The target is a MazG-like nucleotide pyrophosphohydrolase family protein from Streptomycetaceae, or possibly one domain of it. Its binding site is largely helical, with a strongly acidic stretch lying beside a hydrophobic patch.

Target sequence: MSGRTWQDLRERLHDLSDLGDEMHADMEWGQARLLFAITATMAADACQLARDLETELLNLAAENGVPLPPLDLGGGS

The starting design is a 68-residue helical minibinder: SIEEIKPFLRWFIASIAERGKKSLLKEFIATLEKAAENPEFIKSGGVTKEEFKALVEELAREVERELQ

Computed backbone of the complex, before any changes:
């Protein structure tokens, strides 16, 4: 499953935001339940992608014998 | 039931497509395909797996034409 990028994660987060924009308060109870379940599935996929990307970064650092870049991961502080 | 789900999903997908949300449209269909393999989702929706998969395949073909 290589080839995933943080751009893919960003796109998934954007799609979740757009899904929220398509929801409306006058949805019937059953419709809302269906969309919440779908939203939960999309969110879980995004979460797993983020974890997979972290694992890939750690693996690349180990493969190259170098420490992780301090600016890209540490955030400062 | 499938009779409650089908018109809502068609309407919702049409709304997404009308607003030009192509990335969301692709992800929504992919997520529906995943949901068809989730027995708890199928059970709670009051549909058979076969009914729901057939609906999702139909919706996926419609989405492909929208993304042309």

On the target, Glu11, Asp15, Asp18 and Glu22 line the acidic stretch, with Arg12 among them and Asp45 nearby. The hydrophobic patch includes Leu19, Leu34, Leu35, Ile38 and Met42. The binder covers this surface mainly with its first two helices and the loop between them.

All structures and binding outcomes here are computed predictions, not measurements. Each variant is built on and compared with the parent sequence, meaning the best design so far.

## Variant 1: L9W and S15H

Predicted binding to the target, given L9W and S15H, drops. Both swaps sit in the binder's first helix, where Leu9 rests against the target's Leu34 and Ser15 hydrogen bonds to its Glu22. The variant cannot be placed on the target with confidence. Two larger side chains may crowd the interface, but their effects cannot be separated.

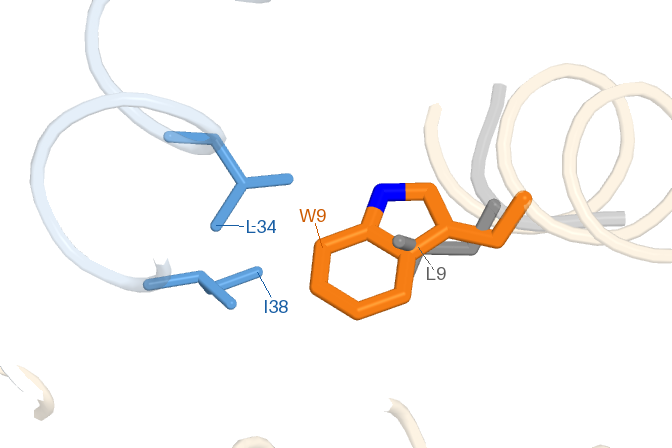
L9W laid onto the parent's pose near target Leu34 and Ile38, with the old side chain in gray, the new one in orange and target residues in blue. Throughout, dashed lines are the polar contacts of just the one model drawn; the text counts only contacts that most of the models share.

## Variant 2: R19V

If the binder is edited by R19V, it is expected to bind less strongly. Arg19, in the first helix, lies against the target's Glu22 and forms a salt bridge with it. Valine is short and uncharged, so losing that pairing may be why no reliable complex emerges.

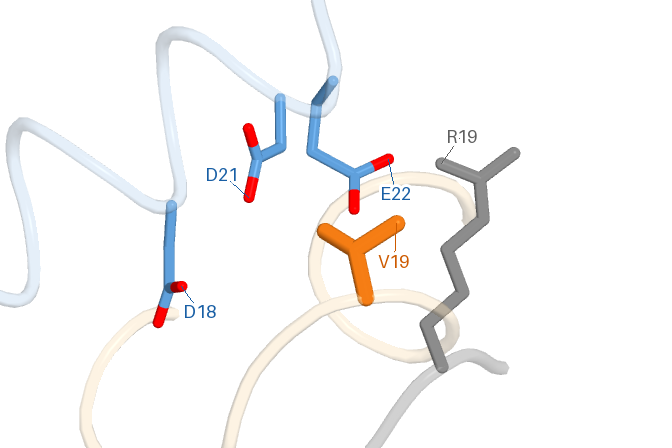
R19V laid onto the parent's pose, beside target Asp18, Asp21 and Glu22.

## Variant 3: S23D and F41L

If we introduce S23D and F41L, what we see is looser predicted binding. Ser23, in the binder's second helix, hydrogen bonds to target Glu11 and Asp15, while Phe41, in the third, touches target Leu34 and Ala37. The variant's placement is uncertain. An aspartate facing two acids is a plausible source of repulsion, though neither swap is tested alone.

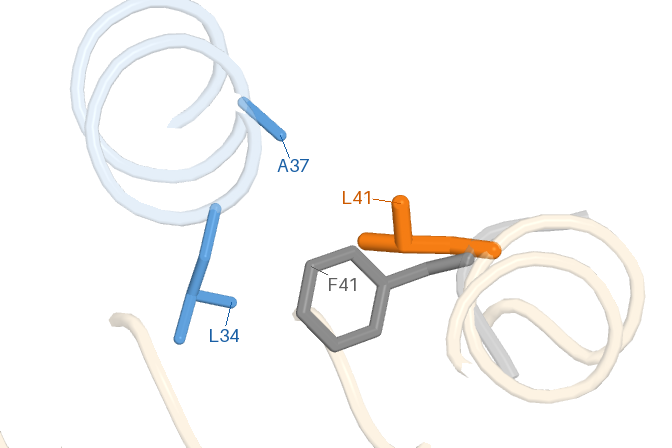
F41L laid onto the parent's pose, beside target Leu34 and Ala37.

## Variant 4: K21H

With K21H, modelled binding stays about level. Lys21, in the binder's loop, leans on the target's Asp18 and makes a salt bridge to it. Histidine keeps the packing and offers a hydrogen bond instead, apparently a fair exchange. The parent sequence keeps its lysine.

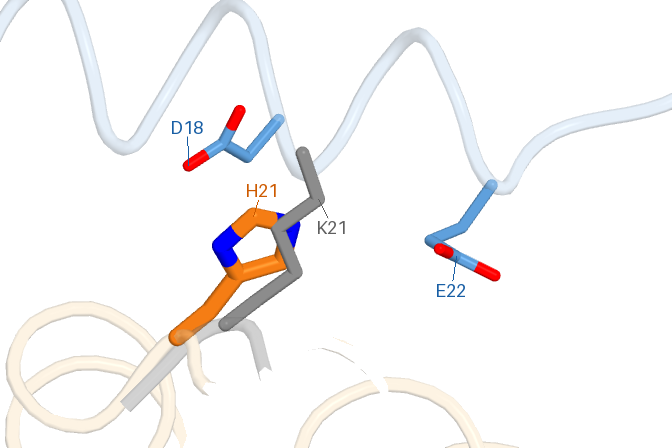
K21H with target Asp18 and Glu22.

## Variant 5: K21S

Edited by K21S, the binder is predicted to hold the target less strongly. The lysine's salt bridge to target Asp18 is removed, and no dependable binding geometry is found. Since histidine is tolerated here, the likely trouble is reach more than charge: serine can hydrogen bond, but may be too short to engage the aspartate.

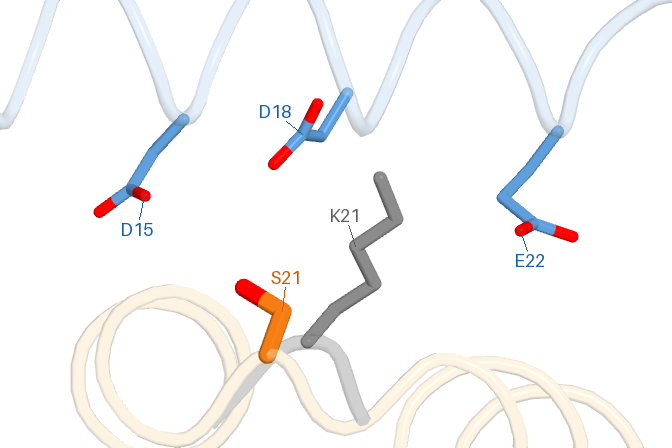
K21S with target Asp15, Asp18 and Glu22.

## Variant 6: L24H

Introduce L24H, and the prediction is looser binding. Leu24, in the binder's second helix, nestles against target Asp15, Asp18 and Leu19, with a backbone hydrogen bond to Asp15. The histidine variant has no well-defined position on the target. A flat, polar ring probably fits poorly where the acidic stretch meets the hydrophobic patch.

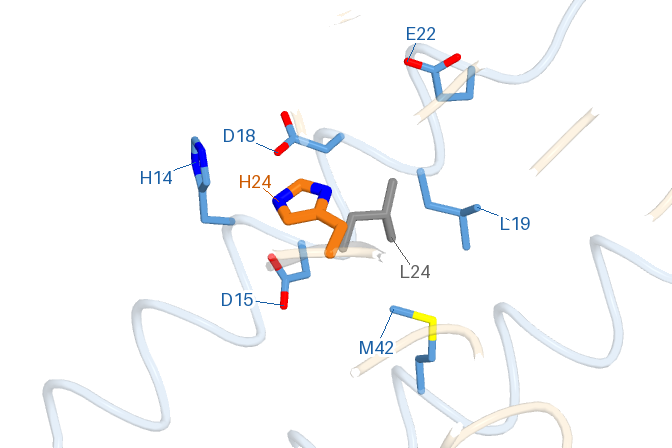
L24H laid onto the parent's pose, among target residues including Asp15, Asp18, Leu19 and Met42.

## Variant 7: K34A

Computed binding, given K34A, falls. In the binder's second helix, Lys34 forms a salt bridge with target Asp45 but also sits near the positive charge of target Arg12. Alanine removes both interactions and leaves the complex in doubt, which suggests that the attraction outweighs the repulsion.

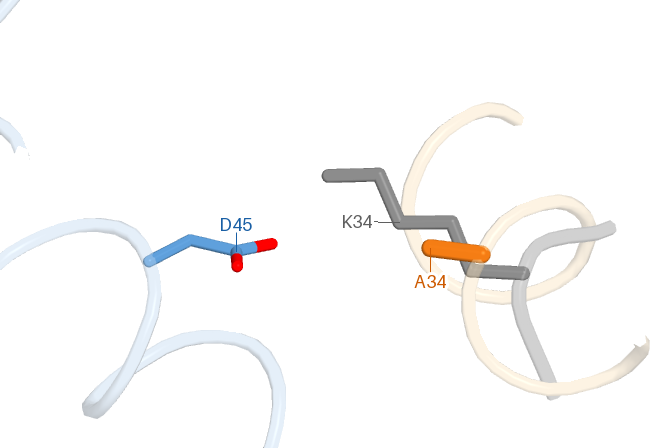
K34A with target Asp45.

## Variant 8: E27I

If the binder carries E27I, it is expected to bind less strongly. Glu27, in the second helix, has mixed surroundings on the target: it pairs with Arg12 and touches Met42, but lies close to the like charges of Asp15 and Asp45. Isoleucine yields no trustworthy arrangement, perhaps because it puts a nonpolar group among charges and pairs with none of them.

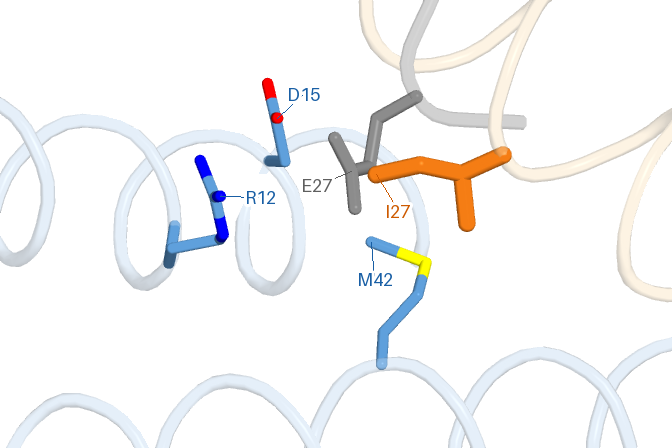
E27I with target Arg12, Asp15 and Met42.

## Variant 9: L24T

If we introduce L24T, we see looser modelled binding. The leucine's contacts with target Asp15, Asp18 and Leu19 give way to an uncertain fit. Threonine is smaller, more polar and less at home in a helix. Taken with the histidine result, this suggests that the position favors leucine's shape and nonpolar surface.

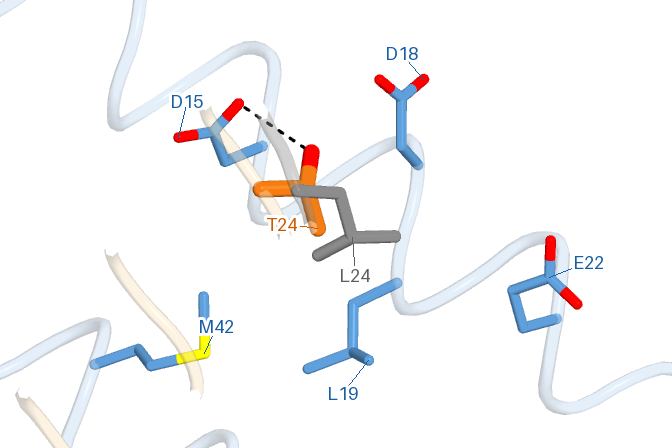
L24T among target residues including Asp15, Asp18, Leu19 and Met42.

## Variant 10: L9G

Given L9G, predicted binding drops. The binder's Leu9 touches target Leu34, and glycine has no side chain to do the same. Glycine also tends to destabilize helices, so the lack of a convincing complex could reflect lost packing, a floppier first helix, or both.

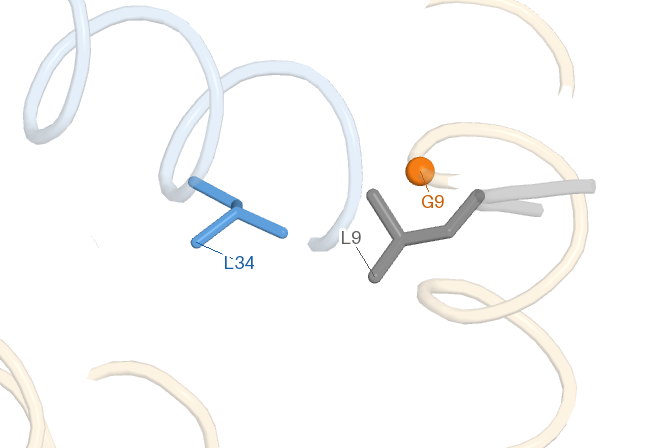
L9G with target Leu34.

## Variant 11: R19W and F28I

Edited by R19W and F28I, the binder is predicted to bind less strongly. The first swap removes the salt bridge to target Glu22. The second takes from the second helix a ring that spans target Leu19, Leu35 and Ile38. The new contacts cannot be read reliably, and either swap could be responsible, though the result agrees with R19V.

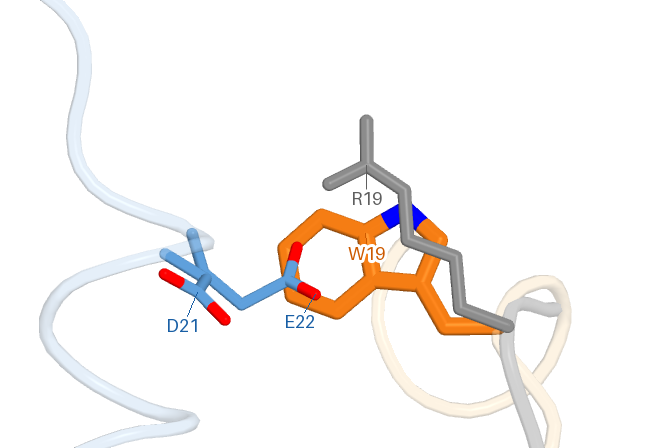
R19W laid onto the parent's pose, beside target Asp21 and Glu22.

## Variant 12: E27R

If we introduce E27R, what we see is much tighter predicted binding. The old glutamate pairs with target Arg12 while sitting close to two acids. Arginine reverses the charge, forms salt bridges with target Asp8 and Asp15, and lies along the target's Arg12, Asp15 and Met42.

Target Arg12 is now a like charge, but the surrounding acids appear to more than compensate. Since isoleucine also removes the negative charge and fares worse, the gain probably comes from adding a long, positive side chain. E27R joins the parent sequence.

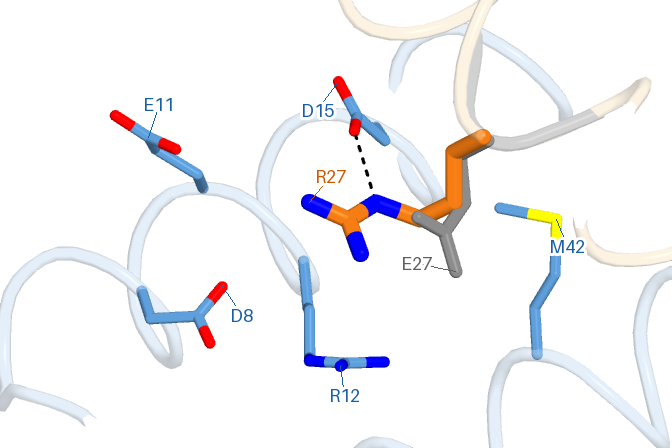
E27R with target Asp8, Glu11, Arg12, Asp15 and Met42.

## Variant 13: A35M

Modelled binding, given A35M, rises. Ala35, in the binder's second helix, makes no consistent contact with the target, whereas methionine reaches the target's Ala37, Ile38 and Thr41. Its flexible, nonpolar chain seems to cover enough new surface to outweigh a lost contact between binder Phe28 and target Leu35. The parent sequence now carries E27R and A35M.

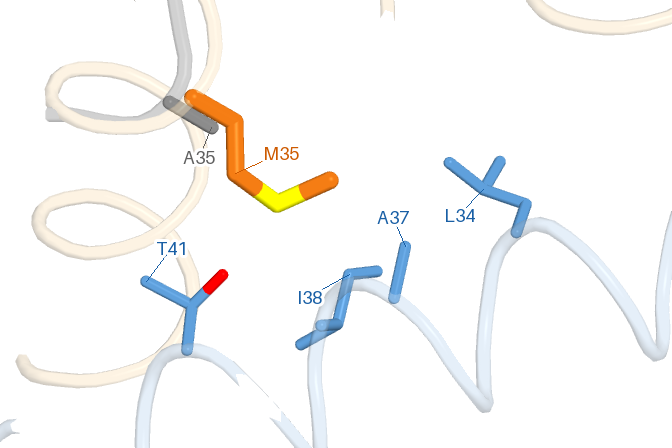
A35M with target Leu34, Ala37, Ile38 and Thr41.

## Variant 14: G45L

If the binder is edited by G45L, it is expected to bind about as strongly. Gly45, in the third helix, only grazes target Arg33, and leucine does little more against target Leu34. Elsewhere, binder Lys34 loses a contact with target Thr41. The added bulk seems too peripheral to matter much, and the parent sequence is unchanged.

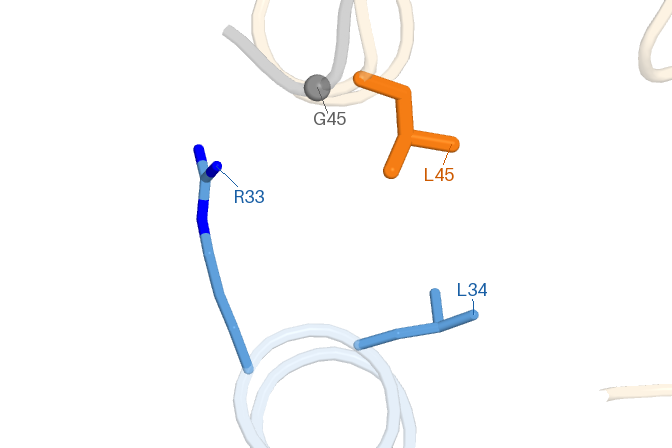
G45L with target Arg33 and Leu34.

## Variant 15: F41E

Introduce F41E, and the prediction is roughly steady binding. The binder's Phe41 rests on target Leu34 and Ala37, while glutamate merely brushes the target's Ala37 and Thr41. Binder Phe28 regains target Leu35, and binder Lys34 loses target Thr41. The ring appears dispensable in this background, but the swap is not carried forward.

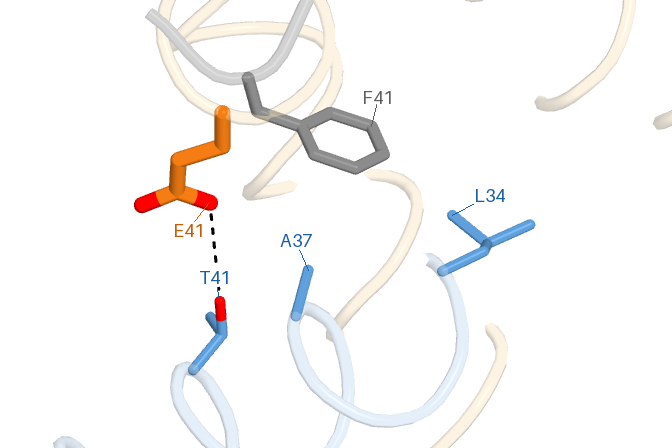
F41E with target Leu34, Ala37 and Thr41.

## Variant 16: F52Y

With F52Y, computed binding stays about level. This position is in the binder's fourth helix, and neither ring makes lasting contact with the target. Binder Phe41 loses its contact with target Ala37, and binder Ser44 its backbone hydrogen bond to target Arg33, at no evident cost. The parent sequence keeps Phe52.

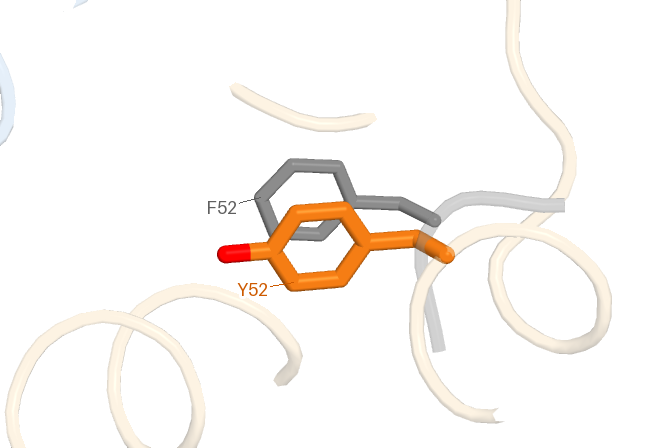
F52Y, with no target residue close enough to be drawn.

## Variant 17: F8I and G45L

Edited by F8I and G45L, the binder is predicted to bind more strongly. In the first helix, Phe8 touches target Gln31, Leu34 and Leu35, and isoleucine shifts that footprint to Gly30, Gln31 and Leu34. Binder Leu45 only skims target Arg33 and Leu34.

Other contacts move too. Binder Phe12 gains target Gln31, and binder Arg19 settles against target Asp21 and hydrogen bonds to its backbone. Meanwhile, the binder's Leu9, Phe12 and Thr31 lose touch with the target's Leu34, Leu19 and Met42, respectively.

A smaller residue at position 8 may let the first helix reseat. G45L alone makes little difference, which points to F8I or to the combination, but F8I is not tested by itself. Both swaps are kept.

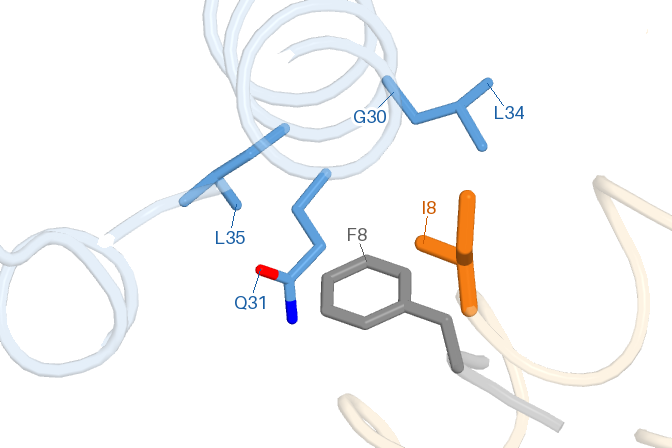
F8I with target Gly30, Gln31, Leu34 and Leu35.

## What this target wants

The best design carries F8I, E27R, A35M and G45L. Its interface is modelled with confidence, and its predicted binding is far better than that of the starting design.

Final sequence: SIEEIKPILRWFIASIAERGKKSLLKRFIATLEKMAENPEFIKSLGVTKEEFKALVEELAREVERELQ

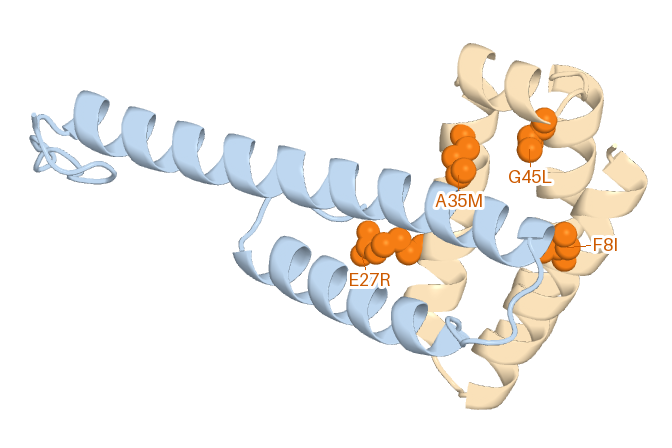
The final complex, with the target in pale blue, the binder in pale orange and the side chains that differ from the start as orange spheres.

Along the acidic stretch, the predictions favor long, positive side chains and hydrogen bond donors. In the final design, binder Arg27 pairs with target Asp8, Glu11 and Asp15, binder Arg19 with target Asp21 and Glu22, and binder Lys34 with target Asp45. Lysine or histidine at binder position 21 engages target Asp18, while the binder's Ser15 and Ser23 hydrogen bond to neighboring acids.

Over the hydrophobic patch, they favor nonpolar side chains of suitable size. The binder's Leu24 sits at the boundary with the acids, its Phe12, Phe28 and Leu32 cover the patch, and its Met35 and Ile8 reach the edges. Binder positions 41, 45 and 52 appear more forgiving, each tolerating the swap tried there alone.

The predictions argue against an acid or isoleucine at binder position 27, short uncharged residues at 19, 21 and 34, polar replacements for Leu24, and glycine at position 9.